A binder for this site has to solve a mixed chemical problem: it must cover aliphatic and aromatic side chains while also accommodating the charged groups and loop backbone that lie beside them. Burying hydrocarbon releases ordered water, but burying a polar group is costly unless it finds a partner. The target is a bacterial DNA-binding protein encoded in a cluster with a type I restriction-modification system, and the binder is a 63-residue minibinder with three helices. All structures and outcomes here are computed predictions, and real binding may differ.

Target sequence: MLDVYATSIDYDPKTEQSLMVFKTIQNKMHWASHGETAAETIYRRVNSKKEHIGLTSFKGEIPTKKEVEIAKNYLAEDELNILNRMVTAFLEIAEIQALDRTPMYMADWIKQLDSFLKMTNKDILQHSGAVSHQKAIEKAHSEYKTYKEKIKNRITQVEKDFIKQIESKTKGLKQ

Starting binder sequence: SEREELKSAFRRIVDLHKENGWIDEDGNFSGGWSKKQAQFQFDLAVQLFSIVADEEEVEELRR

In silico complex, binder last:
């Protein structure tokens, strides 16, 4: 008898169900690696008072607005190394399934991930986390705005101090 | 390096799909034992890699 509840073989990449499966996998990976969901990582680590708003990875001199939305950019080197290793291991498992042409439903991949995490003695995320994605992004944008204003004001003050120095020297010459 | 091993794991899945004709040289799904299964497995690999990779890196390696 076929399992009539196994409907995920009819995968549609645009459905909310498919997006939820991928978000679940992402959050379980983050949780197992460093004890936070992706949203929790952003929310808890973004801070305009920290150097580079709390980011550890970004391109250029300062983070971009897009980069502040990405959880991996806040991870310490040891956290990222663990996450990289776990993602690599799970990609290897996925490759084996593809080589065997084993049919897998979306729910089966969640079970596979949980089995992998249990086998490697990792904590398994069993809830939505304490922070929504929307709340994390709103905070990241707010801290980004504060940081950008702080940098802008610092540059302006340097410019003002330089102008005062020039004006002081010029005033002494005219007087 | 850990980063090179990660990229290699993702690239092998991309190459596997091309070798089996599940995606064509342009990256379009072209079939296999099941179009939906091949598409899902490929999208899963992309999403896994995307946990630790930027959009640009994903697009570079999935071609």
């Amino acid at each position: 008898m076929l399992d009539v509840y196994a409907t995920s073989i009819d995968y549609d990449p645009k459905t909310e169900q498919s997006l939820m499966v991928f978000k679940t996998i992402q959050n379980k990976m983050h949780w197992a690696s460093h004890g936070e969901t992706a949203a929790e990582t952003i929310y808890r680590r973004v801070n305009s008072k920290k150097e580079h708003i709390g980011l550890t990875s970004f391109k250029g001199e300062i983070p971009t607005k897009k980069e502040v939305e990405i959880a991996k950019n806040y991870l310490a080197e040891d956290e990222l190394n663990i996450l990289n290793r776990m993602v690599t291991a799970f990609l290897e498992i996925a490759e084996i399934q593809a080589l065997d042409r084993t049919p897998m439903y979306m729910a089966d991949w969640i079970k596979q991930l949980d089995s992998f995490l249990k086998m490697t003695n990792k904590d398994i995320l069993q809830h939505s986390g304490a922070v929504s994605h929307q709340k994390a992004i709103e905070k990241a944008h707010s801290e980004y705005k504060t940081y950008k204003e702080k940098i802008k004001n610092r540059i302006t003050q340097v410019e003002k101090d330089f102008i005062k120095q020039i004006e002081s020297k010029t005033k002494g010459l005219k007087q | 390096s850990e980063r090179e091993e990660l990229k290699s794991a993702f690239r092998r899945i991309v190459d596997l799909h091309k070798e089996n004709g599940w995606i064509d040289e342009d990256g379009n799904f072209s079939g296999g034992w099941s179009k939906k299964q091949a598409q899902f497995q490929f999208d899963l690999a992309v999403q896994l890699f995307s946990i630790v990779a930027d959009e640009e890196e994903v697009e570079e390696l999935r071609r």

In the starting model, binder helix 1 runs along the target from Asn81 to Arg101. Helix 2 reaches from target Ile9 and Tyr11, past Phe22 and Trp109, to Leu83 and Val87, and the acidic residues that follow it meet target lysines. Each mutant is built on and compared with the parent, meaning the best design so far.

The first mutant combines p.Gln37His and p.Leu48Asp, both in helix 2. Gln37 rests against target Ile9 and Pro103 and hydrogen-bonds to the backbone of Met104, while Leu48 lies on target Phe90 and Leu91. When introduced into this binder, the two changes are predicted to impair binding severely. The model finds no reliable placement for the mutant. A carboxylate forced against hydrocarbon is a likely cause, although histidine may also fail to reproduce the glutamine's hydrogen bond.

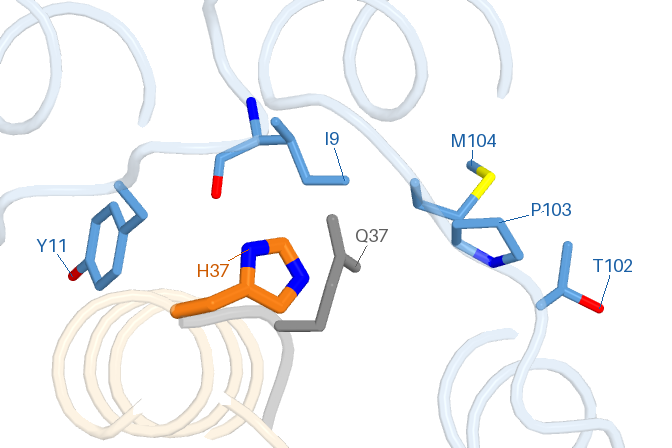
The p.Gln37His change, laid onto the parent's pose, with the old side chain in gray, the new one in orange, and target residues including Ile9, Pro103 and Met104 in blue. In every panel, a dashed line is a polar contact in that particular model; a bond that most other predictions lack is treated as absent in the text.

Next come p.Leu6Ile in helix 1 and p.Phe40Ala in helix 2. Leu6 touches target Val87 and Thr88, and Phe40 sits among target Tyr11, Phe22, Met106 and Trp109. The predicted grip of this mutant on the target loosens. Ile6 meets target Asn84 instead, Ala40 reaches only Tyr11 and Met106, and binder Gln37 loses its hydrogen bond. A methyl group probably cannot fill the space left by a phenyl ring, but either change could contribute.

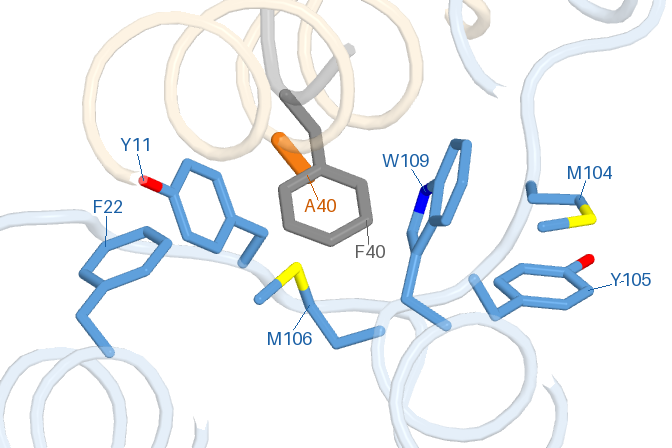
The p.Phe40Ala change beside target Tyr11, Phe22, Met106 and Trp109.

Consider p.Leu44Asp with p.Ile51Asn, further along helix 2. Leu44 contacts target Phe22 and Trp109, and Ile51 contacts target Gln26, Met29, Leu83 and Val87. As modeled, the pair appears to impair binding greatly. No dependable complex emerges. Both new side chains would have to shed water to enter largely nonpolar surroundings, which plausibly explains the loss.

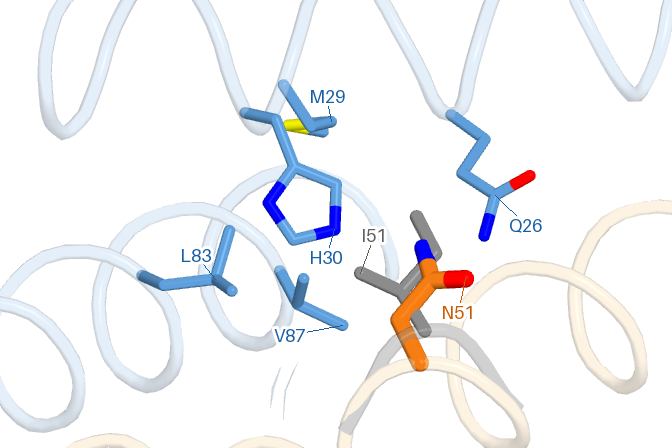
The p.Ile51Asn change, laid onto the parent's pose, near target Gln26, Met29, Leu83 and Val87.

The change p.Ile23Leu lies in the loop after helix 1, where Ile23 has no lasting contact with the target. Bottom line on p.Ile23Leu: improved predicted binding, so this mutant becomes the parent. Leu23 makes no steady contact either, and the interface does not explain the gain. Moving the side chain's branch point away from the backbone may help the loop settle.

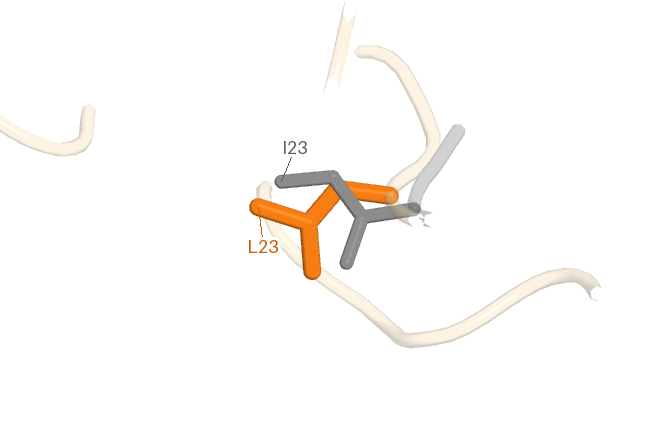
The p.Ile23Leu change, with no target residue close enough to draw.

On the Leu23 parent, p.Gln41Lys and p.Val52Tyr alter helix 2. Gln41 touches target Ala98 and hydrogen-bonds to the backbone of Thr102, while Val52 nestles against target Leu83, Asn84 and Val87. Introduced together, these changes are expected to impair binding sharply. The model cannot place the binder with confidence. Lysine brings a charge where a neutral amide sat, and tyrosine may be too large for the valine's space.

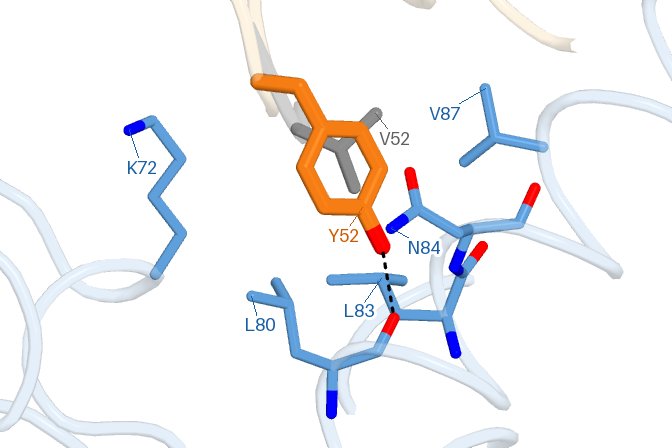
The p.Val52Tyr change among target Lys72, Leu80, Leu83, Asn84 and Val87.

Now take p.Phe40Arg and p.Gln41Arg. Phe40 occupies the target's Tyr11, Phe22, Met106 and Trp109 cluster, and Gln41 meets target Ala98 and Thr102. The modeled grip of this mutant loosens drastically. With no trustworthy arrangement to inspect, we can only infer that two adjacent positive charges suit this mostly uncharged patch poorly.

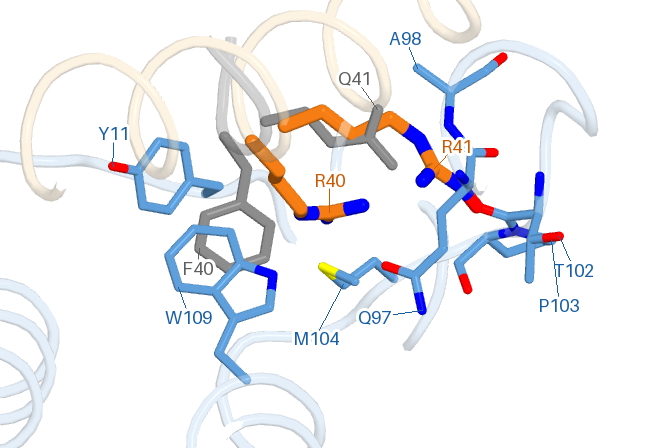
The p.Phe40Arg and p.Gln41Arg changes near target Tyr11, Ala98, Thr102 and Trp109.

The change p.Trp33Phe sits in the loop before helix 2, where Trp33 leans on target Arg101 and Thr102. What is modeled here is a smaller aromatic ring, and it appears to impair binding greatly. Phe33 keeps Arg101 but loses Thr102. Binder Gln41 also loses its hydrogen bond to Thr102, and binder Val52 its contact with target Val87. The broad indole therefore seems to support contacts beyond its own.

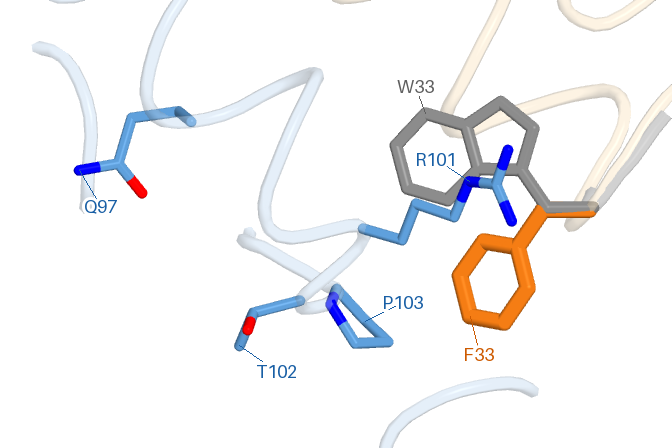
The p.Trp33Phe change beside target Gln97, Arg101, Thr102 and Pro103.

Another mutant pairs p.Trp33Phe with p.Gln37Asp. Trp33 covers target Arg101 and Thr102, while Gln37 meets target Ile9, Pro103 and the Met104 backbone. Bottom line on this pair: much poorer predicted binding. This time no convincing complex forms. Aspartate is shorter than glutamine and its charged side chain cannot donate a hydrogen bond, which may add to the large penalty of p.Trp33Phe alone.

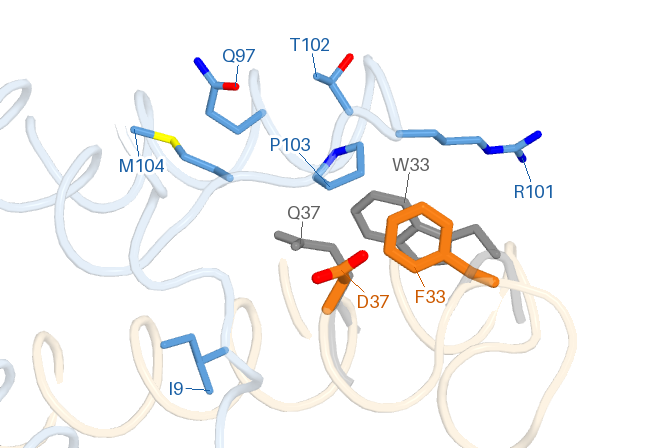
The p.Trp33Phe and p.Gln37Asp changes near target Ile9, Arg101, Thr102, Pro103 and Met104.

Back in helix 2, p.Gln41Leu accompanies p.Gln47Tyr. Gln41 touches target Ala98 and bonds to the Thr102 backbone, and Gln47 lies against target Phe22. When placed in this binder, the changes are computed to impair binding markedly. Leu41 contacts Ala98 and Trp109, Tyr47 retains Phe22, and binder Asp43 now reaches Phe22 too. Added contact evidently guarantees nothing. Leucine cannot make the side-chain hydrogen bond, a plausible cause, though tyrosine's share is unknown.

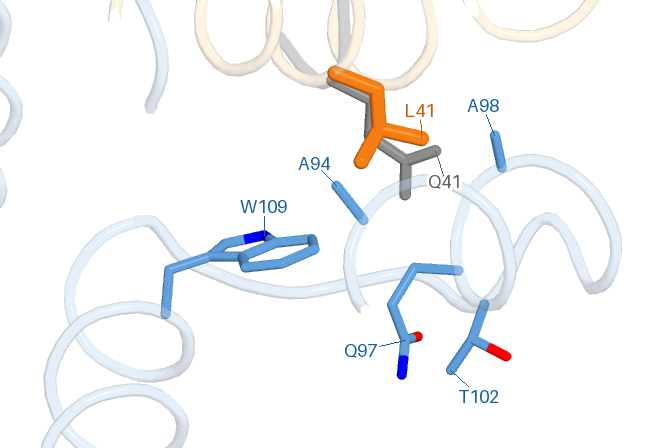
The p.Gln41Leu change near target Ala94, Ala98, Thr102 and Trp109.

In helix 1, p.Phe10Ser replaces a ring that only grazes target Leu91. The predicted grip of the p.Phe10Ser mutant loosens. Ser10 also grazes Leu91, but binder Asn20 and Gln41 lose their hydrogen bonds to target Arg101 and Thr102, and Val52 slips off target Val87. Such scattered losses suggest that Phe10 helps hold the binder's helices in position.

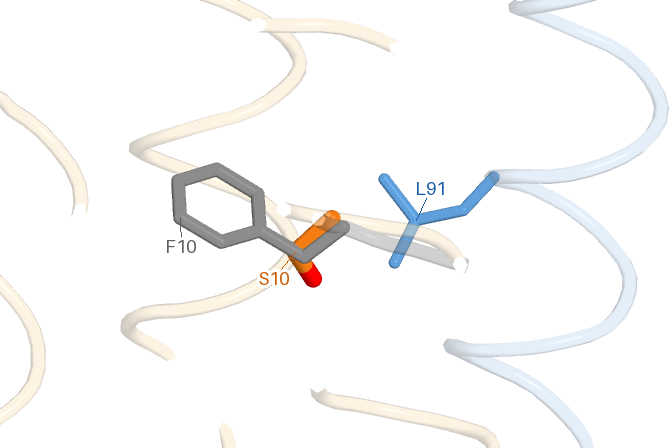
The p.Phe10Ser change beside target Leu91.

The changes p.Gln39Arg and p.Gln47Phe both fall in helix 2. Gln39 contacts target Tyr11 and Pro13, and Gln47 contacts target Phe22. In the model, this combination appears to enhance binding, and it joins Leu23 in the new parent. Phe47 covers both Phe22 and Gln26, whereas Arg39 merely brushes Tyr11, and binder Ile51 loses target Met29. The ring's wider coverage is an attractive explanation, but neither change is tested alone.

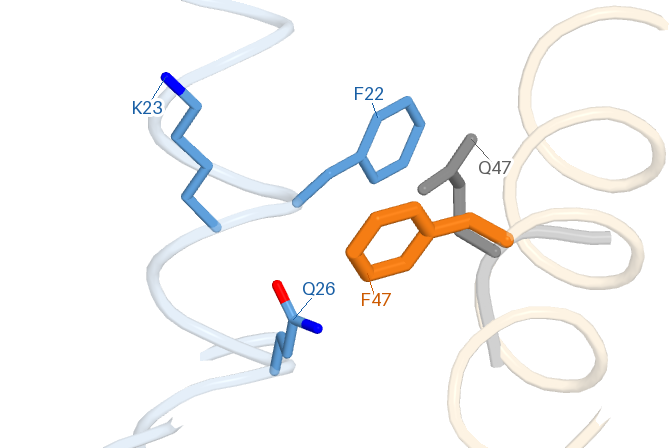
The p.Gln47Phe change beside target Phe22, Lys23 and Gln26.

From this parent, p.Phe47Gln is combined with p.Glu56Asp in helix 3. Phe47 rests on target Phe22 and Gln26, and Glu56 forms a salt bridge with target Lys59. Bottom line on these changes: poorer predicted binding. Asp56 preserves the bridge, Gln47 keeps only Phe22, and binder Ile51 regains target Met29. This fits a preference for phenylalanine at position 47, although the shorter acid may also cost something.

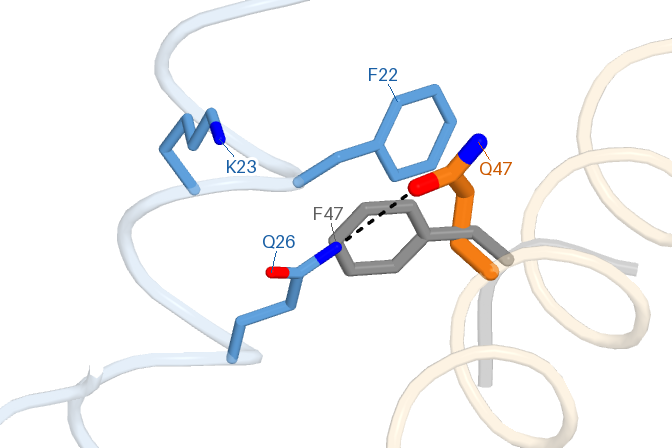
The p.Phe47Gln change beside target Phe22, Lys23 and Gln26.

Returning to helix 1, we have p.Phe10Trp and p.His17Ile. In this parent Phe10 sits against target Leu91, and His17 lightly brushes target Ala98. Once introduced, the pair is predicted to impair binding substantially. Trp10 scarcely reaches Leu91, Ile17 has no persistent target contact, and binder Trp22 loses target Arg101. Together with the serine result, this suggests that position 10 needs a particular size, but losing His17 could matter as much.

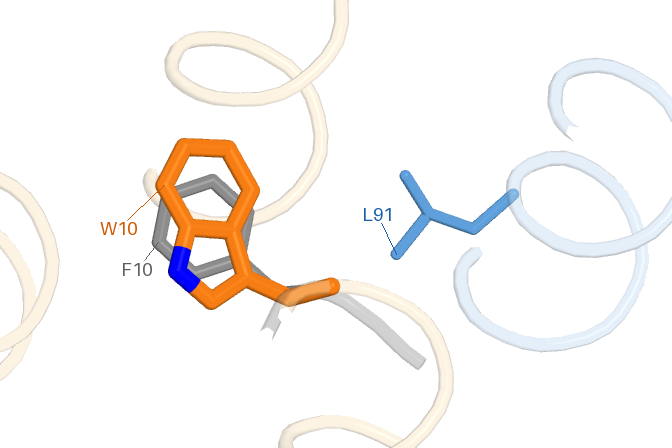
The p.Phe10Trp change beside target Leu91.

The change p.Asp54Glu adds a methylene in the loop between helices 2 and 3, where Asp54 pairs with target Lys72. The computed grip of this mutant loosens greatly. Glu54 still forms the salt bridge, so the contacts leave the result unexplained. Aspartate often stabilizes short turns by bonding to nearby backbone, and glutamate may serve less well here.

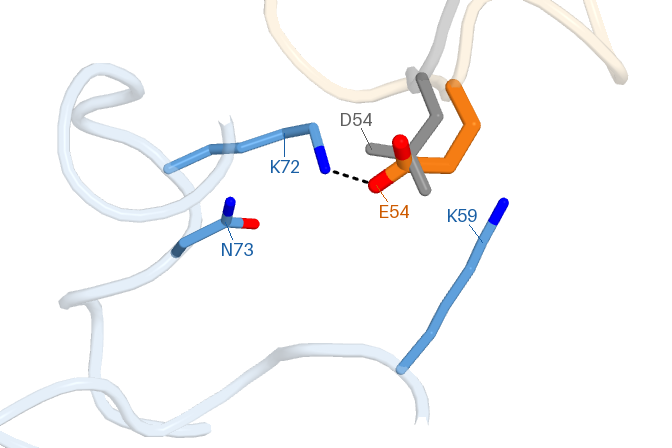
The p.Asp54Glu change near target Lys59, Lys72 and Asn73.

Toward opposite ends of helix 2 lie p.Arg39Lys and p.Val52Ala. Arg39 skims target Tyr11, and Val52 fits against target Leu83, Asn84 and Val87. Modeled together, the changes appear to impair binding severely. Lys39 stays marginal near Tyr11 and Pro13, Ala52 only grazes Lys72, Asn84 and Val87, and binder Phe40 trades target Phe22 for Ile9 and Met104. Alanine may underfill a space that tyrosine overfills, though neither is tested alone.

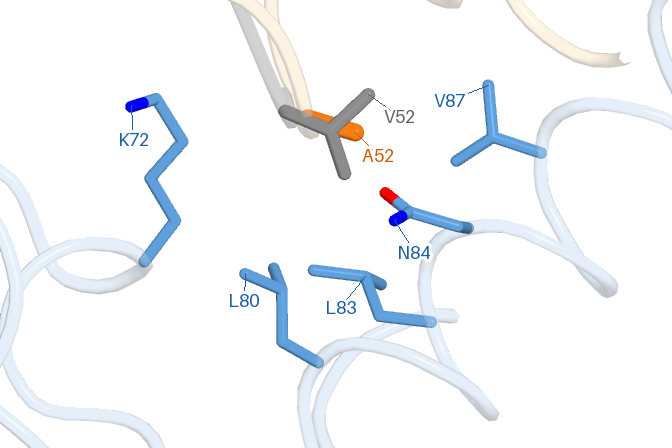
The p.Val52Ala change among target Lys72, Leu83, Asn84 and Val87.

Consider p.Arg12Glu in helix 1 with p.Trp22Ser in the following loop. Arg12 forms salt bridges with target Glu92 and Glu95, and Trp22 lies over target Ala98 and Arg101. Bottom line on this mutant: far poorer predicted binding. Neither new residue holds a steady contact, and binder Asn20 and Trp33 both lose their interactions with Arg101. Repulsion between acids and the missing indole are each plausible causes.

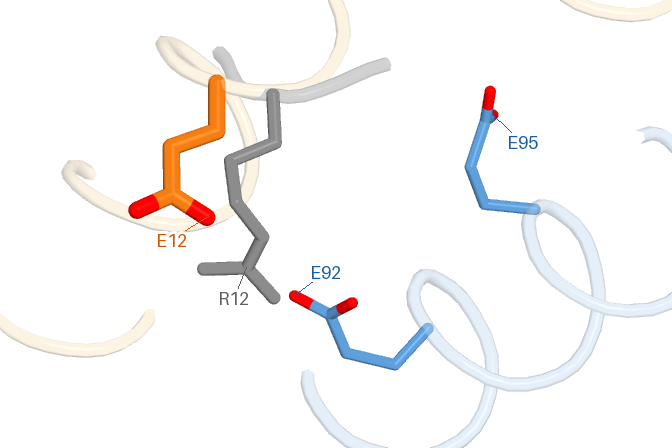
The p.Arg12Glu change beside target Glu92 and Glu95.

The change p.Leu48Tyr alters a helix 2 residue that contacts target Met29, Phe90 and Leu91. When introduced into this binder, it is predicted to impair binding greatly. Tyr48 keeps Phe90 and Leu91 and exchanges Met29 for Ile25 and Trp109. Binder Phe47 also gains Ile25, while Phe40 loses target Phe22. The larger ring probably displaces the helix, and its hydroxyl may be costly to bury.

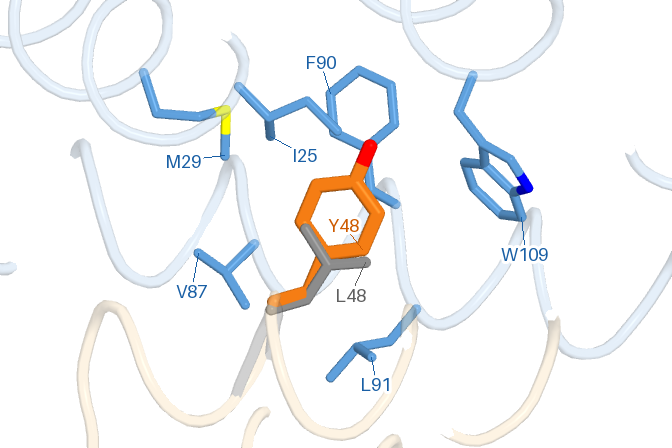
The p.Leu48Tyr change among target Ile25, Met29, Phe90, Leu91 and Trp109.

The best design overall carries p.Ile23Leu, p.Gln39Arg and p.Gln47Phe. It is predicted to bind far better than the starting design, and its interface is modeled with confidence.

Final binder sequence: SEREELKSAFRRIVDLHKENGWLDEDGNFSGGWSKKQARFQFDLAVFLFSIVADEEEVEELRR

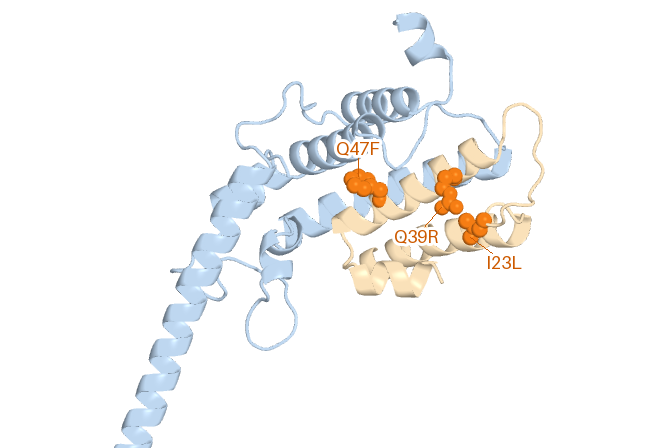
The whole final complex, with the target in pale blue, the binder in pale orange, and the side chains that differ from the start as orange spheres.

The predictions favor a closely fitted nonpolar face on binder helix 2: Phe40 in the target's aromatic cluster, Phe47 over target Phe22 and Gln26, and aliphatic side chains at Leu44, Leu48, Ile51 and Val52. Helix 1 extends this surface with Leu6, Phe10, Ile13 and Leu16, while the large indoles of Trp22 and Trp33 cover the region around target Arg101. Away from the contact surface, leucine is preferred to isoleucine at binder position 23.

Around that core, the predictions favor matched polar partners. Binder Gln37 and Gln41 offer neutral amides to the target's loop backbone, Arg12 faces the target's glutamates, and Asp54 and Glu56 face its lysines. Many of these preferences rest on paired changes, so the firmest are those tested singly, at positions 10, 23, 33, 48 and 54. The models argue against putting charge on the nonpolar face, shrinking its side chains, or enlarging those at positions 48 and 52. They also argue against assuming that a conservative change is harmless, since both Trp33 and Asp54 are strongly preferred to the close chemical relatives tried in their place.